Side-chain replacements in a minibinder against a DUF2789 protein

The target is a DUF2789 domain-containing protein from Pseudomonadota: MDTTPHSMETLFAQLGLPNDLPSIERFIATCGHLDNGLPLHEARFWTPAQAAFLRDAVTQDADWAETVDALNTRLHARPRTA

The starting design is a minibinder of 74 residues: PSMKEVRKITDNIIKTLKKGSNTIVERAEMAGLSEDETADIENSLLELITAAFSTLRKFRKAVKRRLERLAAHQ

A model of the two together, with the target as the first chain:
Amino acid sequence: MDTTPHSMETLFAQLGLPNDLPSIERFIATCGHLDNGLPLHEARFWTPAQAAFLRDAVTQDADWAETVDALNTRLHARPRTA
Amino acid sequence: PSMKEVRKITDNIIKTLKKGSNTIVERAEMAGLSEDETADIENSLLELITAAFSTLRKFRKAVKRRLERLAAHQ
Repeated sequence: MDTTPHSMETLFAQLGLPNDLPSIERFIATCGHLDNGLPLHEARFWTPAQAAFLRDAVTQDADWAETVDALNTRLHARPRTA
Repeated sequence: PSMKEVRKITDNIIKTLKKGSNTIVERAEMAGLSEDETADIENSLLELITAAFSTLRKFRKAVKRRLERLAAHQ
């Protein structure tokens, strides 16, 4: 259904990754801090299928696009030192 | 306008925002802002760009619906 929420949890399930909140936070903590210019889908930790899904969701304005943008923000965010 | 042209215009807006964001961060560092102050600015700019993505997608979808309606009446 196009009315089904597209959440971070369902996005991780779509990617074939553990999608409970602690696992999502661990993934972001481990794989985050992407270089400023690196597109999300070009990060080396994605499988080719995952990368293609992420790229296509954004470029084709799919229902997932806003959730993928949110993941991009989380993975590009700069850490605080204090 | 074609959807290809609309996509190109909206992609260029995002590209310009990202360039401006990078310049702002560089200038904050040159001005001597702390790492935390610079990170806060950079994270706020990321959120702004994310909001721009959403708005520009809404615009592209609206134009697509309009063009499809016009084609259906020809």

Nothing here was measured in an experiment; both the structures and the effects on binding are computational predictions.

The first design, N43->V/F53->Y, ranks lower than the start. Both positions lie on the binder's second helix, where N43 rests against target A77 and R78 and hydrogen-bonds to the R78 backbone, while F53 leans on target D69. Valine cannot make that side-chain bond, but the variant has no reliable placement on the target, and the two effects cannot be separated.

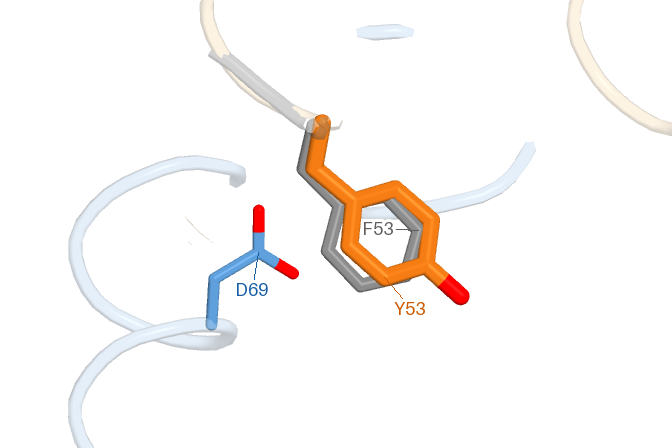
F53->Y near target D69, with the variant laid onto the earlier design's pose, the old side chain gray, the new one orange and the target blue. Only one of the repeated predictions is pictured each time, with dashes for its possible hydrogen bonds; the text goes by what most predictions agree on, which may be fewer bonds.

T50->I/F53->Y, also made from the start, is disfavored by the calculation. Binder T50, on the second helix, hydrogen-bonds to target T73 through a hydroxyl that isoleucine lacks. Again the complex is too uncertain to read new contacts from, and the tyrosine shared with the previous design could equally be responsible.

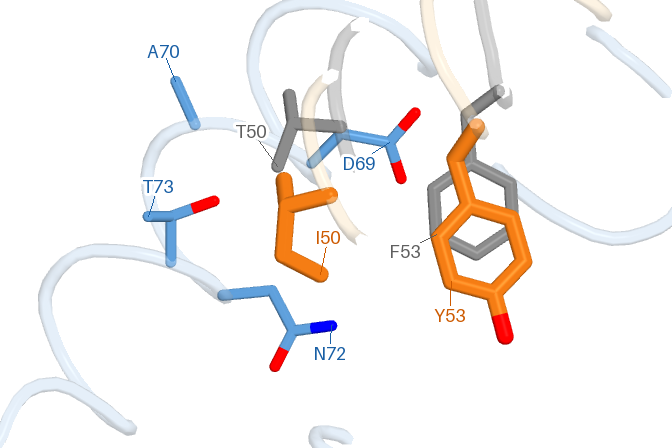
T50->I/F53->Y with target D69, A70, N72 and T73.

E29->K, on the first helix, ranks higher and becomes the best design so far. Neither side chain keeps a steady contact with the target, and a hydrogen bond from binder S54 to target E66 disappears, so the contacts do not explain the gain. A more positive binder may suit the target's acidic surface at long range, though that is only an inference.

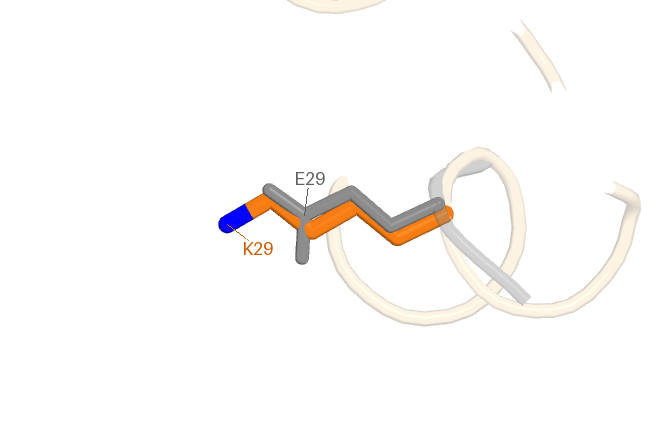
E29->K, with no target residue close enough to be drawn.

With K29 carried forward, N43->Y/K61->R ranks far worse. Binder K61, late in the second helix, only grazes target D61 and A62 beforehand, and arginine preserves its charge. The more drastic change is at binder position 43, where a large ring replaces a small amide bonded to the target backbone. Crowding is plausible, but no dependable bound arrangement emerges to confirm it.

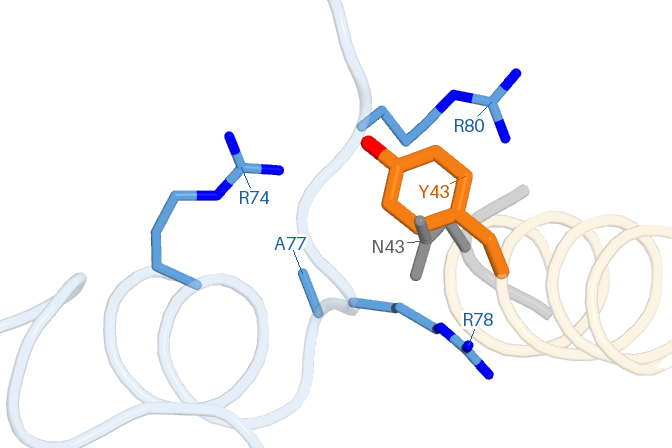
N43->Y with target R74, A77, R78 and R80.

The calculation favors T16->I/D36->N, and both replacements join K29 in the best design so far. Position 16, on the first helix, has no lasting target contact in either form. On the second helix, D36 lies against target R80 and T81, forms a salt bridge with R80, and hydrogen-bonds to both the side chain and the backbone of T81. Asparagine keeps only the packing against R80 and the bond to the T81 backbone, while farther along, the bond from binder S54 to target E66 returns. This salt bridge appears dispensable, but neither replacement can be credited alone.

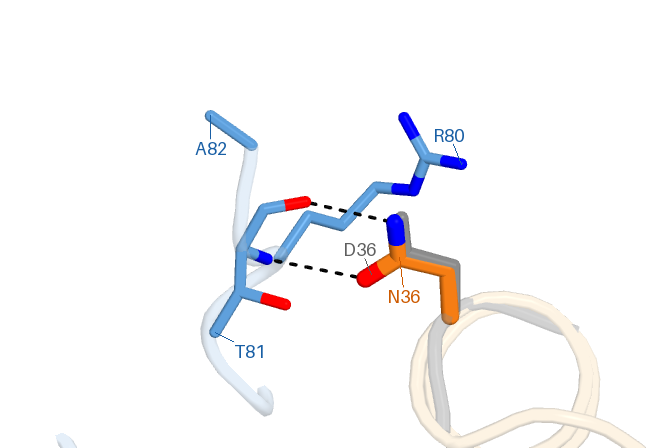
D36->N with target R80, T81 and A82.

N43->M/K61->F is predicted to be very damaging. In the best design so far, N43 still holds the backbone of target R78, and K61 sits against target D61. Methionine gives up the hydrogen-bonding amide, and phenylalanine puts a nonpolar ring where a positive charge adjoins an acid. Either could matter, and the variant's position on the target is unresolved.

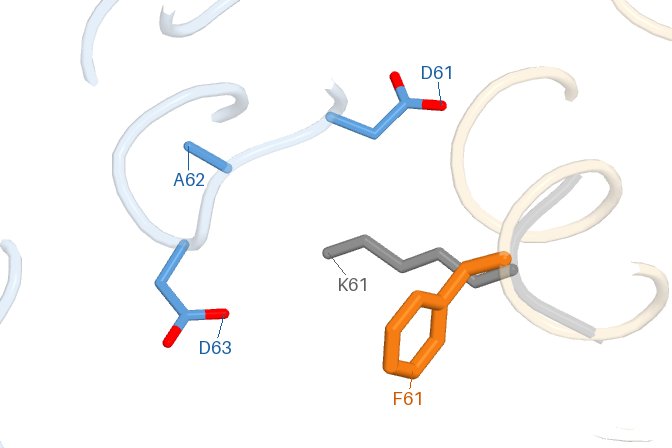
K61->F laid onto the earlier design's pose, with target D61, A62 and D63.

N43->I on its own ranks far lower. This isolates binder position 43: a single replacement there is enough to leave the model without a convincing complex. Isoleucine is not much larger than asparagine, but it is branched and nonpolar. The likely lesson is that the target loop at A77 and R78 needs a compact polar partner for its exposed backbone, which hydrophobic packing cannot supply.

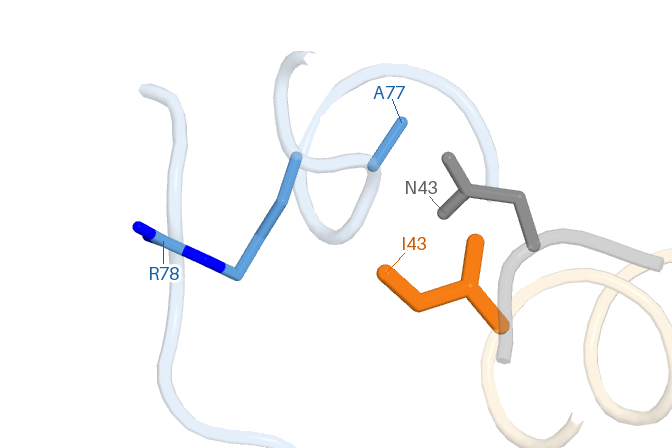
N43->I with target A77 and R78.

F53->R/T55->I is strongly favored by the calculation, and both replacements enter the best design so far. Position 55, also on the second helix, has no steady target contact before or after. At 53, the phenyl ring pressed against target D69 gives way to an arginine that just brushes D69 and N72. Binder T50 now settles against D69 as well, while binder R57 loses a hydrogen bond to the backbone of target V58. These are modest shifts for so large a gain. A positive side chain probably suits the neighboring carboxylate better than a ring does, even without a salt bridge, although this pair alone cannot assign the credit.

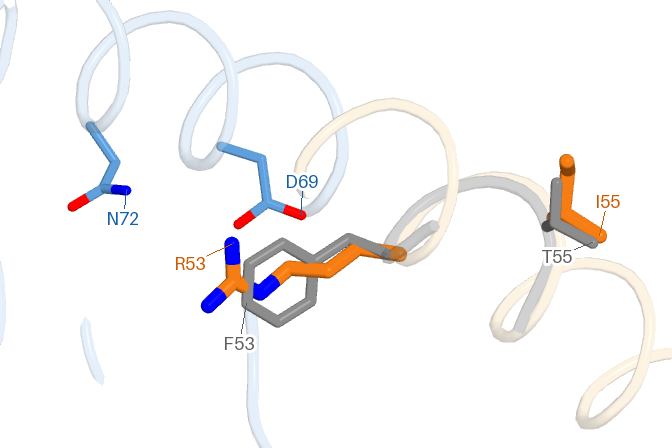
F53->R/T55->I with target D69 and N72.

R7->L/A39->Y ranks much worse. From the first helix, R7 hydrogen-bonds to the backbone of target V58 and T59, lies against T59 and forms a salt bridge with D61; leucine retains none of this. On the second helix, A39 only skims target R78, P79 and R80, whereas tyrosine makes fuller contact with R78 and P79, and neighboring binder D40 stops packing against R80. Losing the arginine's polar network is the likelier cause, though the tyrosine may contribute. Its added packing evidently does not rescue the design.

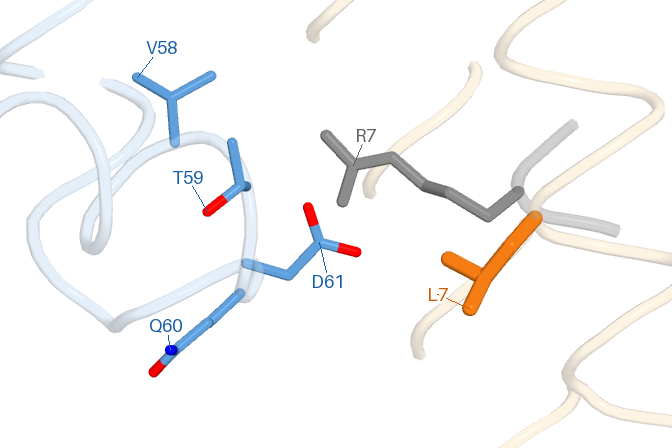
R7->L with target V58, T59, Q60 and D61.

Next, the binder replacements N36->S/T38->V rank lower. Binder N36 rests on target R80 and bonds to the T81 backbone, while the shorter serine makes only a glancing contact with T81. Position 38, on the same helix, has no consistent contact as threonine or valine. Insufficient reach at 36 would fit, since both aspartate and asparagine make the backbone bond, but an effect of the valine is not excluded.

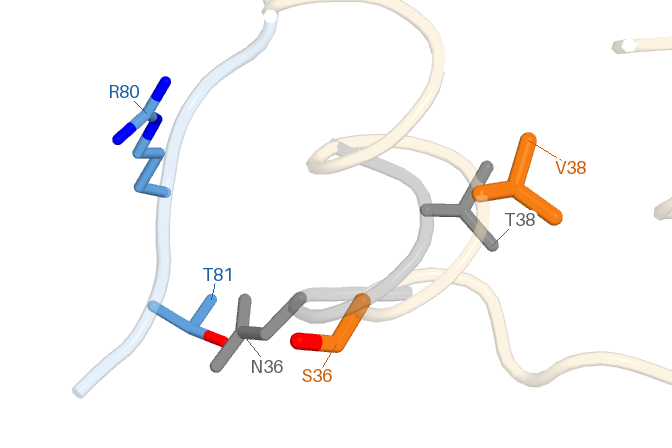
Binder N36->S/T38->V with target R80 and T81.

The calculation strongly disfavors N43->E/K61->H. Glutamate might look like a natural partner for target R78, but the hydrogen bond from N43 goes to that residue's backbone, and glutamate is longer and has no amide to donate one. Histidine, meanwhile, largely removes the positive charge that K61 places against target D61. With no trustworthy model of this complex, both explanations remain tentative.

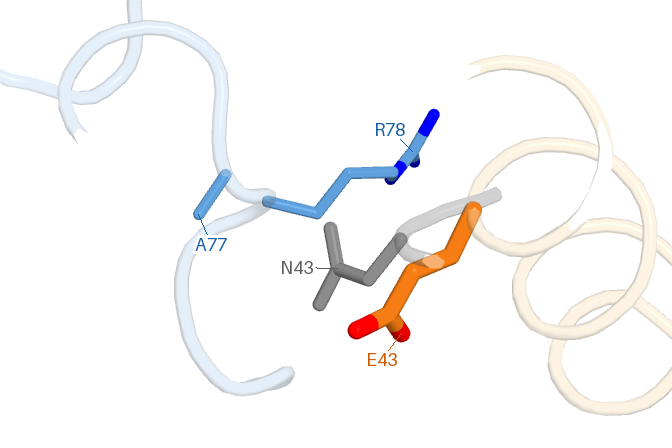
N43->E with target A77 and R78.

R53->E ranks far below the best design so far. Where arginine lightly touches target D69 and N72, glutamate brings a negative charge close to D69, and binder T50 loses its packing there. Binder R57 regains its bond to the backbone of target V58, which is not enough to compensate. Repulsion between the carboxylates is the natural reading.

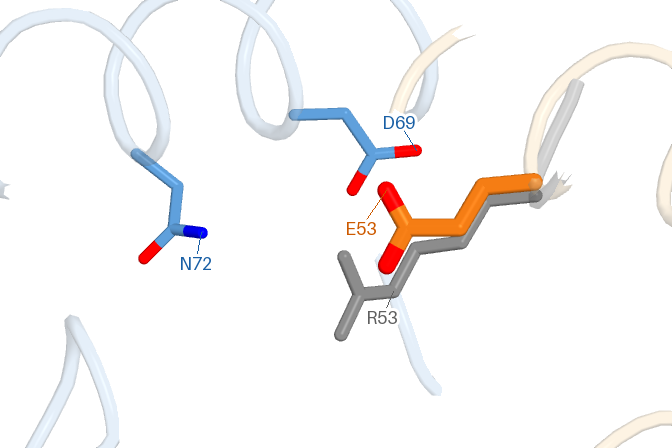
R53->E with target D69 and N72.

R53->K is predicted to be tolerated, ranking about level with the best design so far, which keeps its arginine. Lysine makes the same light contact with target D69 and N72, and binder R57 picks up packing against target E66. Set beside the glutamate result, this suggests that position 53 depends more on positive charge than on arginine's particular shape.

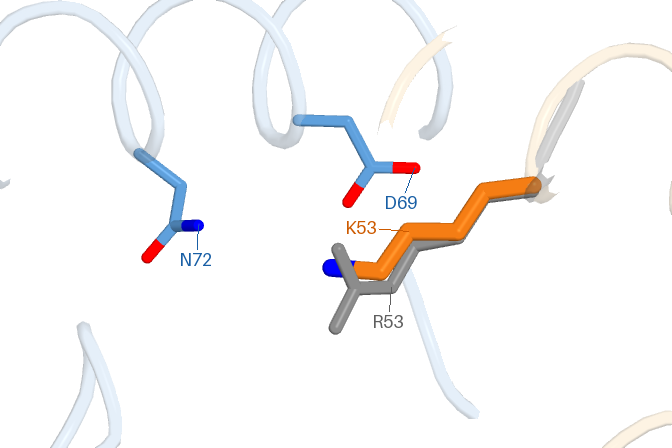
R53->K with target D69 and N72.

N43->G/R57->A is heavily disfavored. Binder R57, on the second helix, lies across target D61 and A65 and forms salt bridges with D61 and D69, which alanine cannot do. Glycine at 43 removes the side chain that engages the target loop, and it generally destabilizes helices too. The variant finds no well-defined placement, and the loss cannot be divided between these distant sites.

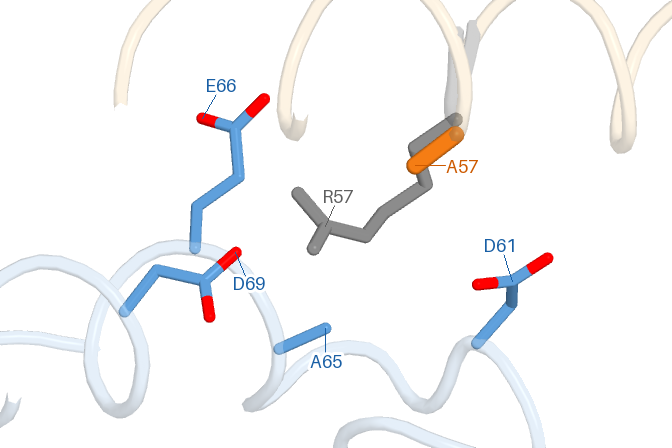
R57->A laid onto the earlier design's pose, with target D61, A65, E66 and D69.

The single replacement R60->E, on the second helix, ranks much lower. The salt bridge from R60 to target D61 is lost, and glutamate finds no stable partner. The effect spreads: binder R7 loses its packing and backbone bond at target T59, and binder R57 no longer rests against D61. The arginines around D61 seem to work as a cluster that an added acid unsettles.

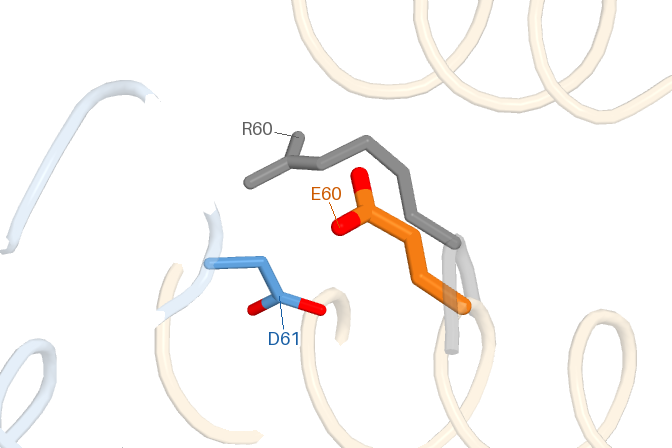
R60->E with target D61.

R57->S is predicted to be severely damaging. Serine can still hydrogen-bond to target D61, but the salt bridges to D61 and D69 and the packing against D61 and A65 are gone. Binder R53 makes closer contact with D69 without making up the difference. Position 57 appears to need both length and charge to span the target's acidic residues.

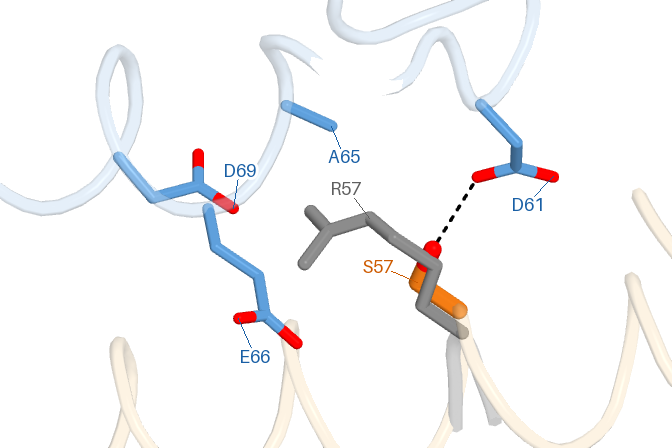
R57->S with target D61, A65, E66 and D69.

R53->K/I55->T leaves the ranking essentially unchanged, and the best design so far stands. Lysine, like arginine, sits at the edge of contact with target D69 and N72, and position 55 engages nothing steadily either way. Since lysine alone is also neutral, restoring threonine seems to cost little. That points to F53->R as the main source of the earlier gain from F53->R/T55->I.

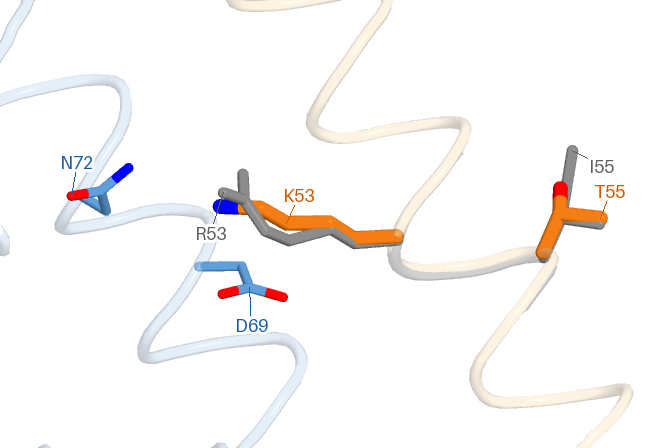
R53->K/I55->T with target D69 and N72.

The best design overall carries T16->I/E29->K/D36->N/F53->R/T55->I, ranks far higher than the start and has a confidently predicted interface: PSMKEVRKITDNIIKILKKGSNTIVERAKMAGLSENETADIENSLLELITAARSILRKFRKAVKRRLERLAAHQ

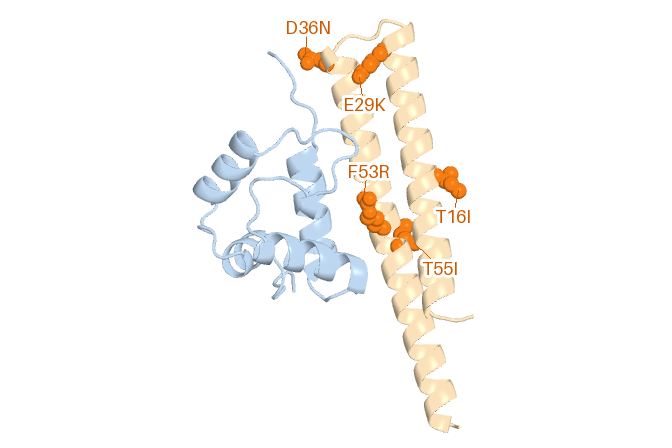
The whole final complex, with the target pale blue, the binder pale orange and the side chains that differ from the start as orange spheres.

The predictions favor a binder that meets the target's acidic stretch from D61 to D69 with long, positive side chains. Binder R7, R57 and R60 all form salt bridges with target D61, with binder K61 alongside; R7 also holds the backbone of target V58 and T59, and R57 reaches target D69. Single replacements support the importance of R57 and R60, whereas R7 and K61 change only in pairs. At binder position 53, arginine and lysine serve about equally, and both appear preferable to phenylalanine.

At the target's C-terminal loop, the predictions favor compact polar side chains that can bond to backbone. Asparagine at binder position 43 is the clearest case, since every design that replaces it ranks worse, and asparagine at binder position 36 does a similar job at target T81. Nearby, binder D40 pairs with target R80, and binder E42 and L46 rest against target R78 and H76 respectively. Hydrogen bonds from binder T50, S54 and N22 to target T73, E66 and N36, in that order, complete the modelled interface, though none of these supporting positions is tested alone.

The changes to avoid, by these predictions, are an acid at binder position 53 or 60, a short side chain at 57, the loss of asparagine at 43 and, less certainly, a nonpolar residue at 7 or a shorter one at 36. At this site, the calculation appears to reward matched charges and backbone hydrogen bonds more than added hydrophobic bulk.